The starting design is a nanobody (VHH) of 124 residues, and the prediction cannot place it with confidence anywhere on its target, a LysR family transcriptional regulator from Mycobacteriaceae. Every structure and effect described here is computed, and none rests on a binding measurement.

Target sequence: MELRQLEAFVAVATELHFGRAAEKVGIGQPTLSDMMRRLEREMGTPLLRRNTRRVALTAAGTDLLDRAKTMLNEVSIAGAAVQRIAQGEAGTVRLGITPLAAPILAKHLLDLWVRRLRTSR

Starting nanobody: QVQLVESGGGLVQPGGSLRLSCAASGFTKGTPNIAWFRQAPGKEREGVSWLNPAVDIITYVDSVKDRFTISRHNANNTVYLQMNMLKPEDTAIYYCAATEGFGFAGGQSNFDYWGQGTQVTVSS

This is the structural model for those sequences.
């Protein structure tokens, strides 16, 4: 099961129309249909009912829709959290240096502090 | 040609409000994912809010939750960021960013198109 399949499934389940869903996700409708068939095969059950007039969710499709939206939201949150951490979510060491003190100077002070922590038992 | 243009920045007092606009045009591969990023002086660019309209998901970083609201008007490729209860730490250049097609819309490397930025300054 791929995140791409879940995004495509949520688009189809929201639009209830393969053409509109395909347009939203920026792929061809035959490709979207193939992705949904593969997802249904992986899940072992139909998720969508298709007849000459409309697209609808099965009971399994309705359950997956709720779960898929939760999973996709968590992926977005995880990306934001990782980015914040990578940008030096501060708080491990703070020296009270003014903003005009060079970032290089602040880095040097942090390096010295780390060395002292390593050597002080 | 894909184009993103931010507007609505300015100087505001703490506790004030601003609404940023991102006018987007030229997308040809579905409804784009849109995000707002910001860069404070001397800091790395950070994500603020994300809009994935294909799945109706909106995400905010914790520091702006309940203060900022991202929205999209009438599918006319304009995205707004309503910023309320502004604090001095919200001072930054704000960028609109976009990507097309499928994708996890979290980190700045996942966004192909960027606006020029608009300055927001929160000061007494």
């Amino acid at each position: 099961m791929e995140l791409r399949q879940l995004e495509a499934f949520v688009a189809v389940a929201t639009e209830l129309h393969f053409g509109r869903a395909a347009e939203k996700v920026g792929i061809g409708q035959p490709t979207l249909s193939d992705m949904m068939r593969r997802l249904e095969r992986e899940m072992g059950t139909p998720l969508l009912r298709r007849n000459t007039r409309r697209v609808a969710l099965t009971a399994a499709g309705t359950d997956l829709l709720d779960r898929a939206k939760t999973m996709l939201n968590e992926v977005s949150i995880a990306g934001a959290a990782v980015q914040r951490i990578a940008q030096g979510e501060a708080g491990t060491v703070r020296l009270g240096i003014t903003p005009l003190a060079a970032p290089i100077l602040a880095k040097h002070l942090l390096d010295l502090w780390v060395r002292r922590l390593r050597t002080s038992r | 040609q894909v184009q993103l243009v931010e507007s609505g920045g300015g100087l505001v007092q703490p506790g004030g409000s601003l609404r940023l606009s991102c006018a987007a045009s030229g997308f040809t591969k579905g409804t784009p994912n849109i995000a707002w990023f910001r860069q404070a002086p001397g800091k790395e660019r950070e994500g603020v809010s994300w809009l994935n309209p294909a799945v109706d998901i909106i995400t905010y970083v914790d520091s702006v939750k309940d203060r900022f609201t991202i929205s999209r008007h009438n599918a006319n490729n304009t995205v707004y960021l309503q910023m309320n209860m502004l604090k001095p730490e919200d001072t930054a250049i704000y960028y609109c960013a976009a990507t097309e097609g499928f994708g996890f819309a979290g980190g700045q490397s996942n966004f192909d198109y960027w606006g020029q930025g608009t300055q927001v300054t929160v000061s007494s």

Residues are numbered sequentially along each chain, not by an antibody scheme. Each design is made from the current lead, the best design so far, and compared with it. All changes are to the binder.

The first design combines Trp50→Leu in CDR2 with Phe102→Tyr in CDR3, and the predicted effect is negative. One change trades a broad aromatic ring for a smaller aliphatic group, while the other adds a hydroxyl to a nonpolar ring. Neither version has a reliable pose, so contacts cannot say which change matters.

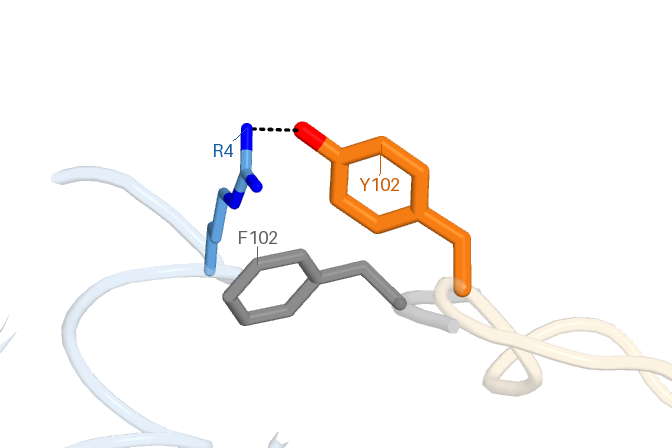
Phe102→Tyr near target Arg4, with the old binder laid onto the new pose, the old side chain in gray, the new one in orange and target residues in blue. Throughout, dashed lines are the polar contacts of just the one model drawn; some don't hold up in repeat predictions, and the text doesn't count them.

Pairing Trp50→Leu with Gly103→Arg in CDR3 also comes out behind in the prediction. Arginine puts a long, charged side chain where there was none, and the binder's placement stays uncertain. Leu50 is common to both designs so far, but it is not tested alone and cannot be assigned the blame.

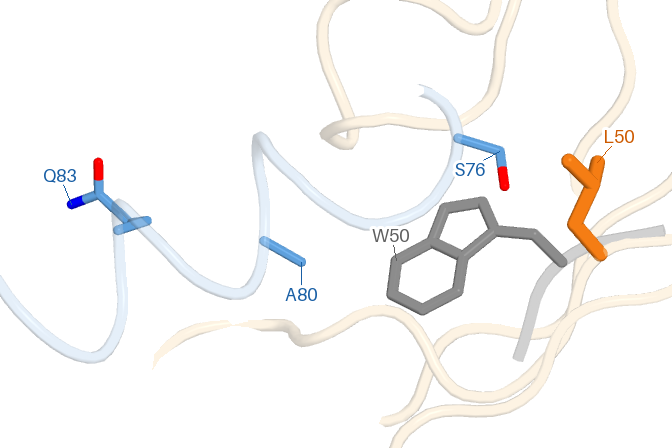
Trp50→Leu, shown with target Ser76, Ala80 and Gln83.

With Val55→Arg in CDR2, computed binding goes down. A compact, branched side chain becomes a flexible cation, and no dependable interface appears to explain the loss.

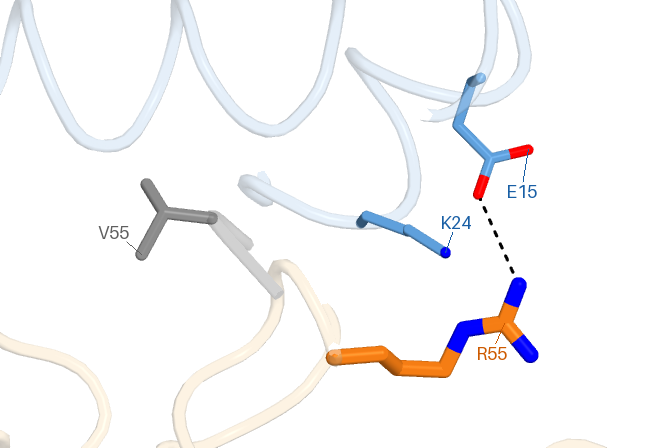
Val55→Arg with target Glu15 and Lys24, the old binder laid onto the new pose.

Ile57→Phe, also in CDR2, is disfavored by the calculation. The position stays hydrophobic but becomes larger and flatter, and the binder still has no settled position on the target.

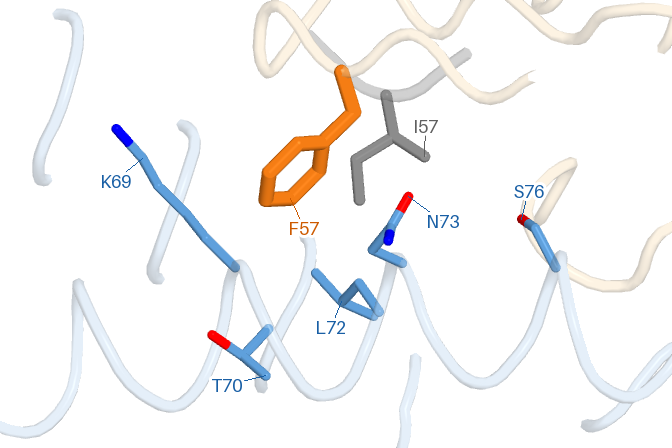
Ile57→Phe beside target Lys69, Thr70, Leu72, Asn73 and Ser76.

Ile57→Asp is expected to give a weaker binder too. Isoleucine thus ranks above both an aromatic and an acidic replacement. A medium-sized aliphatic group may suit this position, though without a trustworthy pose that is only an inference. The starting design remains the current lead.

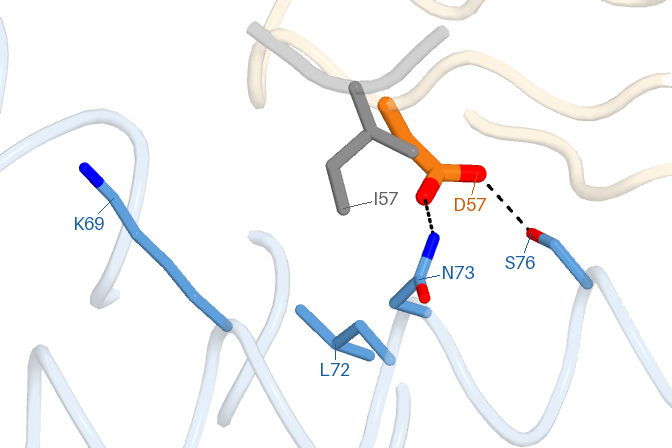
Ile57→Asp beside target Lys69, Leu72, Asn73 and Ser76.

The next design makes Val55→Thr in CDR2 and Phe104→Ile in CDR3, and it comes out ahead in the prediction. For the first time there is a pose to interpret. Thr55 rests against Glu7 and Val10 on the target's N-terminal helix, while Ile104 just brushes target Glu7 and Val75. Threonine keeps the branched shape of valine but swaps a methyl for a hydroxyl, which plausibly suits a spot between an acidic and a hydrophobic residue. Isoleucine may be easier to accommodate than the phenyl ring. The two contributions cannot be separated, and both changes pass into the current lead.

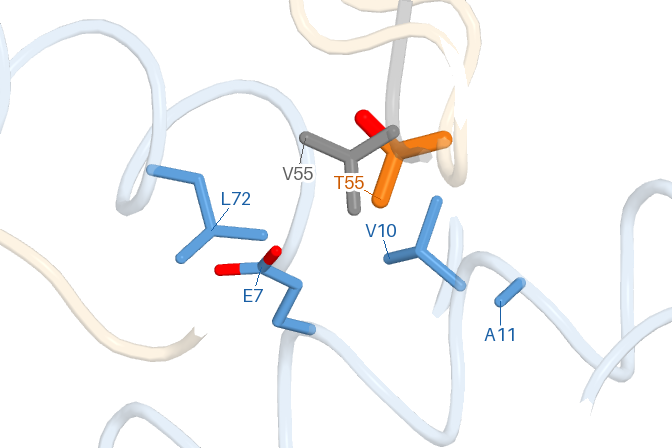
Val55→Thr with target Glu7, Val10, Ala11 and Leu72.

For Ile104→Leu, the predicted effect is negative. Where isoleucine only grazes target Glu7 and Val75, leucine packs against target Leu3 and Glu7. Meanwhile the backbone of binder Gly103 loses its hydrogen bond to target Glu7, and binder Trp50 comes off target Ser76. The two side chains are isomers, so shape is the likely issue: moving the branch point outward may shift the loop. Closer packing at one residue need not help the interface as a whole.

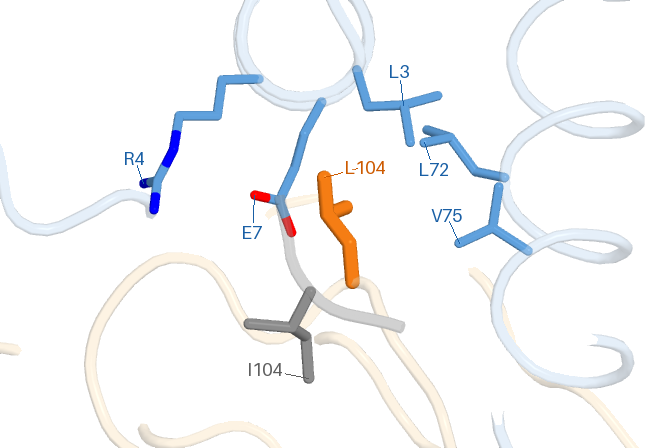
Ile104→Leu among target Leu3, Arg4, Glu7, Leu72 and Val75.

Pro53→Gly in CDR2 is favored by the calculation. Either residue makes only glancing contact with target Lys24, and the differences lie elsewhere. Binder Thr31 in CDR1 gains a backbone-to-backbone hydrogen bond with that lysine, and binder Phe102 reaches target Ala8. In exchange, binder Trp50 leaves target Ser76 and binder Ala54 leaves target Lys24. Removing the proline ring frees the backbone, which probably lets the neighboring loops settle differently. Gly53 joins the current lead.

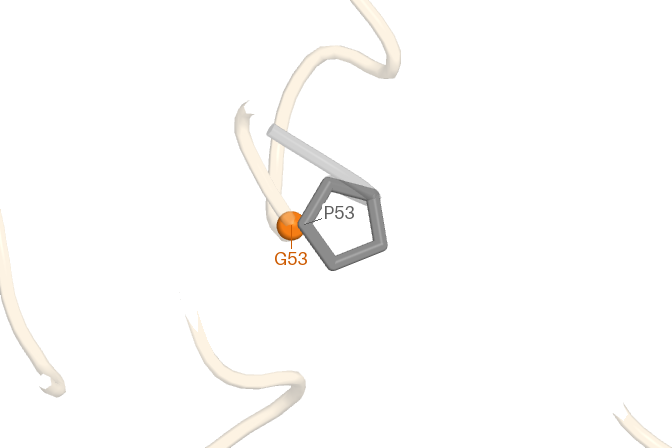
Pro53→Gly, with no target residue close enough to be drawn.

Gly103→Thr leaves computed binding about where it was. The backbone hydrogen bond to target Glu7 gives way to a light touch. New packing appears between binder Glu46 and target Arg84, binder Ile57 and target Val10, and binder Ile104 and target Leu3. These gains may offset the lost bond, and the current lead keeps its glycine.

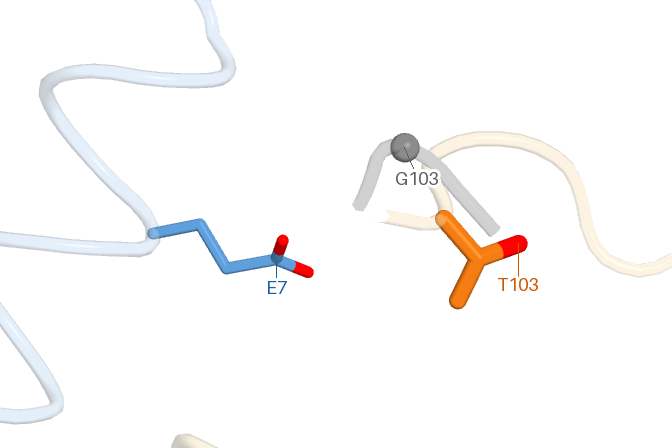
Gly103→Thr next to target Glu7.

Ile58→Asn in CDR2 makes no appreciable difference to the prediction. Both side chains sit at the margin of target Asn73. A swap from hydrophobic to polar with so little effect suggests a position outside the working interface, and the change is not kept.

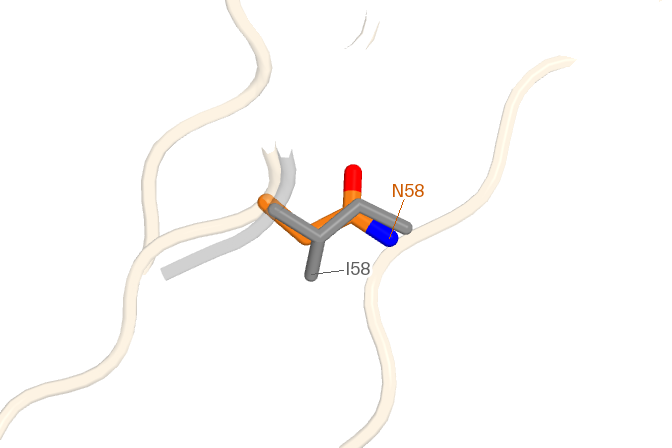
Ile58→Asn, with no target residue near enough to appear.

With Ala54→Asp in CDR2, computed binding goes down sharply. Alanine packs its methyl group against target Val25, whereas the aspartate design can no longer be placed reliably. The likely cause is a larger, charged group forced against a nonpolar surface, where it would have to shed water with little in return. Target Lys24 is nearby, but its opposite charge does not rescue the design.

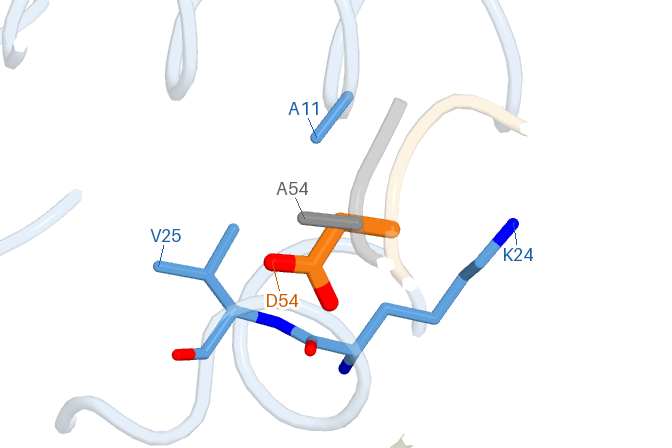
Ala54→Asp with target Ala11, Lys24 and Val25, the variant laid onto the earlier design's pose.

A design carrying Trp50→Phe and Phe102→Leu is expected to be a weaker binder. In the current lead, Phe102 spreads across target Arg4, Glu7, Ala8, Val25, Ile27 and Met35. Leucine retains Arg4, Glu7 and Val25 but no longer reaches the others, all of them nonpolar. Position 50 moves its packing from target Ala80 to Ser76, and binder Gln108 picks up target Gln83. An underfilled hydrophobic pocket at 102 is a plausible explanation, although the change at 50 may contribute.

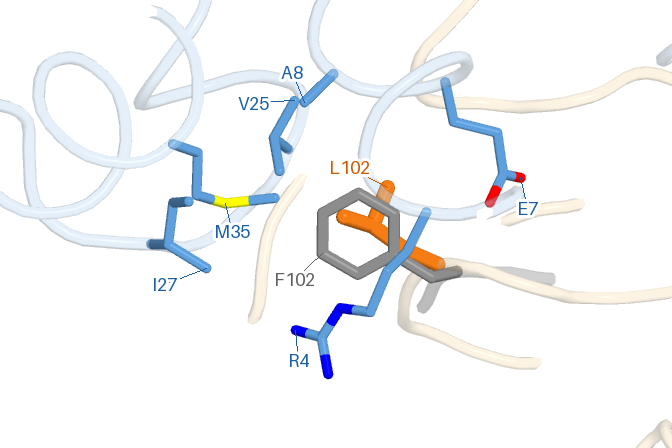
Phe102→Leu among target Arg4, Glu7, Ala8, Val25, Ile27 and Met35.

Gly106→Val in CDR3 has a positive predicted effect. Glycine only skims target Ser76 and Ala80, while valine packs against Ser76, Gly79 and Ala80. These small residues leave a shallow stretch of helix that a compact hydrophobic side chain seems well suited to cover. The backbone of binder Arg45, in the framework, also gains a hydrogen bond to target Gln87. Binder Phe102 loses target Ala8, and binder Ser109 loses a hydrogen bond to target Gln83, but the balance is favorable and Val106 enters the current lead.

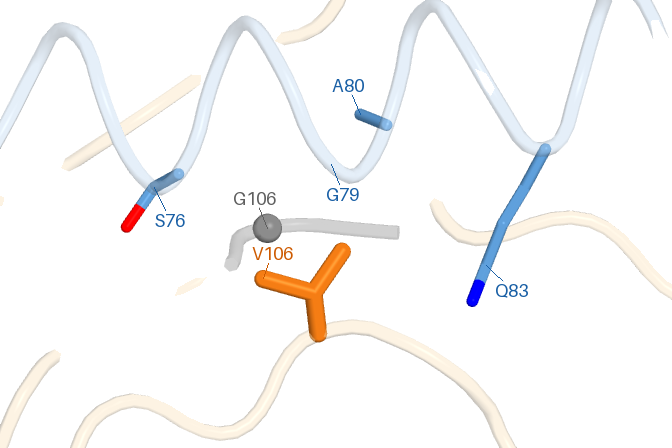
Gly106→Val against target Ser76, Gly79, Ala80 and Gln83.

Together, Gly53→Ala and Gly103→Phe are strongly disfavored by the calculation. Ala53 forms a backbone hydrogen bond to target Lys24, with binder Ala54 packing there too, but binder Thr31 loses its own bond to that residue. Phe103 preserves the backbone bond to target Glu7, yet neighboring Ile104 slides from target Val75 and Ser76 toward Leu3. Added bulk in place of the two glycines appears to rearrange the loops, and the share due to each is unknown.

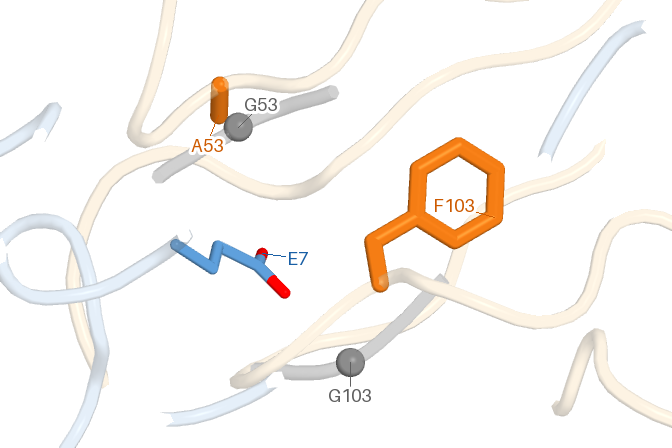
Gly103→Phe and Gly53→Ala, with target Glu7 drawn.

Thr59→Gln in CDR2 comes out behind in the prediction. Both residues hydrogen-bond to target Asn73, but only threonine also packs on target Ser76 and Ile77. The binder also loses the Arg45 bond to target Gln87 and the Ala54 contact with target Val25. Binder Phe102 regains target Ala8, and binder Asp56 moves away from the like charge of target Glu15, without making up the difference. Threonine's short, branched shape probably matters because it supplies a polar group and close packing at once.

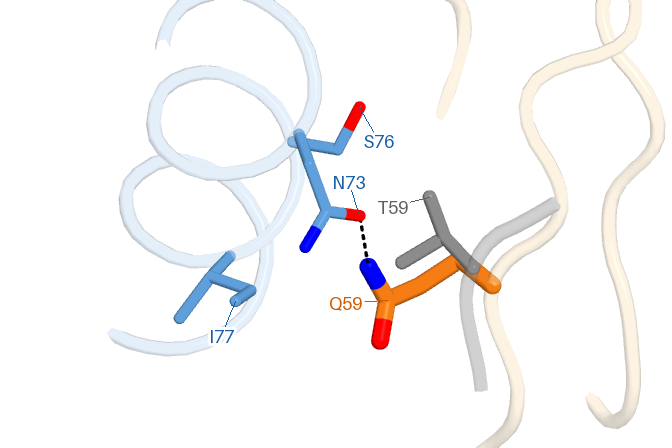
Thr59→Gln beside target Asn73, Ser76 and Ile77.

Combining Gly103→Trp with Val106→Gly has a large negative predicted effect. Position 106 falls back to faint contact with target Ser76, Gly79 and Ala80, undoing a change that helped on its own. Trp103 keeps the backbone bond to target Glu7, but binder Ile104 loses target Ser76, as it does in the design with Phe103. A large ring at 103 may displace its neighbor, though neither design tests that in isolation.

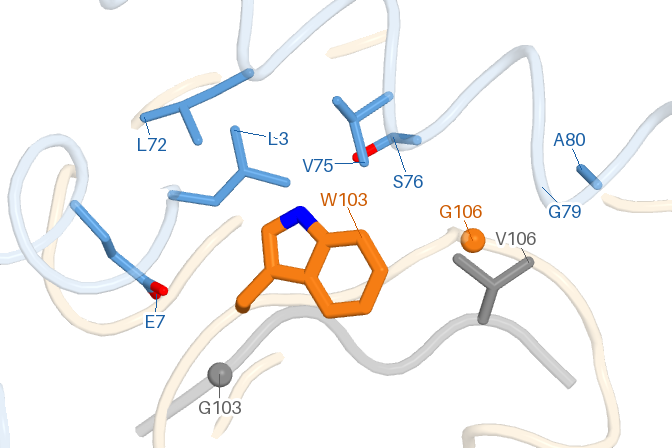
Val106→Gly and Gly103→Trp with target Leu3, Glu7, Leu72, Val75, Ser76, Gly79 and Ala80.

Ile58→Pro is essentially neutral in the calculation. Proline, like isoleucine, hardly meets target Asn73. Binder Asp56 no longer lies close to target Glu15, but relief of that repulsion brings no clear predicted gain. Position 58 again looks permissive, and the current lead stands.

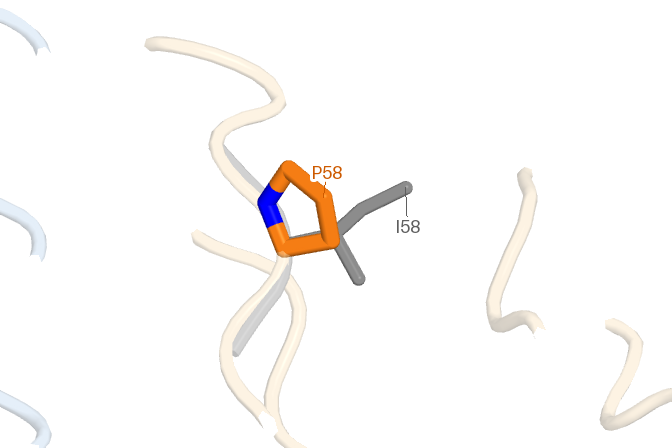
Ile58→Pro, with no target residue within drawing range.

The design with Ala54→Asp and Ile104→Phe is expected to be a much weaker binder. In the current lead, Ala54 packs on target Val25 and Ile104 on target Leu72, Val75 and Ser76. With both replaced, the pose becomes unreliable. Asp54 alone already has that effect on an earlier design, so the result says little about phenylalanine at 104.

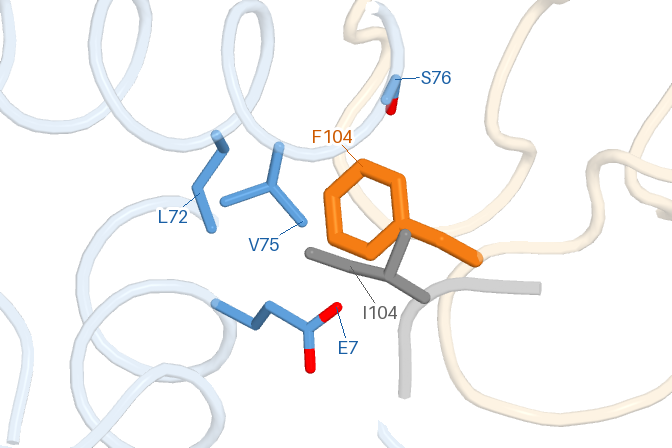
Ile104→Phe with target Glu7, Leu72, Val75 and Ser76.

The best design overall carries Pro53→Gly, Val55→Thr, Phe104→Ile and Gly106→Val. It comes out far ahead of the start in the prediction, with an interface modelled at moderate confidence.

Final nanobody: QVQLVESGGGLVQPGGSLRLSCAASGFTKGTPNIAWFRQAPGKEREGVSWLNGATDIITYVDSVKDRFTISRHNANNTVYLQMNMLKPEDTAIYYCAATEGFGIAVGQSNFDYWGQGTQVTVSS

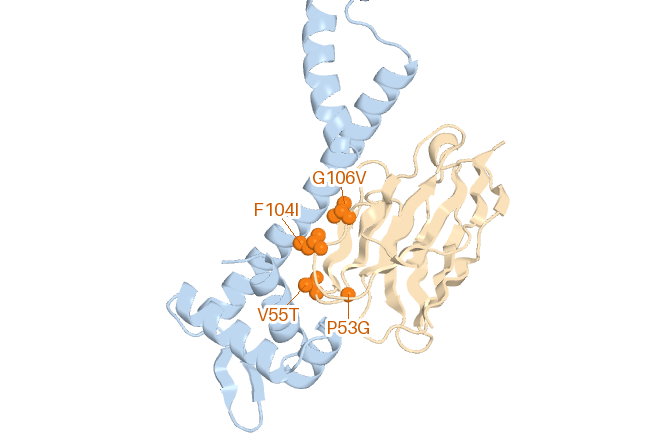
The whole final complex, with the target in pale blue, the binder in pale orange and side chains that differ from the start as orange spheres.

The predictions favor a binder that bridges the target's N-terminal helical region and the helix running from Lys69 to Gln87. On the N-terminal side, binder Phe102 covers target Arg4, Glu7, Val25, Ile27 and Met35 and makes a backbone hydrogen bond to Arg4, so a broad nonpolar ring seems appropriate there. Target Glu7 takes hydrogen bonds from binder Asn52 and the Gly103 backbone, with compact Thr55 packed alongside. Target Lys24 forms a salt bridge with binder Asp56 and a backbone bond with binder Thr31. Next to it, target Val25 suits a small nonpolar residue at binder position 54, and flexible glycine is preferred to proline at 53.

Along the other helix, the calculation favors short, branched side chains on the binder: Ile57 against target Lys69, Leu72 and Asn73; Thr59 against Asn73, Ser76 and Ile77; Ile104 against Leu72, Val75 and Ser76; and Val106 over Ser76, Gly79 and Ala80. Binder Trp50 adds packing on target Ala80, and framework residues Glu44 and Arg45 meet target Gln87. Binder position 58 tolerates varied chemistry.

The clearest thing the predictions warn against is aspartate at binder position 54. They also disfavor arginine at 55, phenylalanine or aspartate at 57, glutamine at 59 and leucine at 104. Bulky residues at 103 and replacements of Trp50 or Phe102 deserve caution, although the evidence against them comes only from paired changes.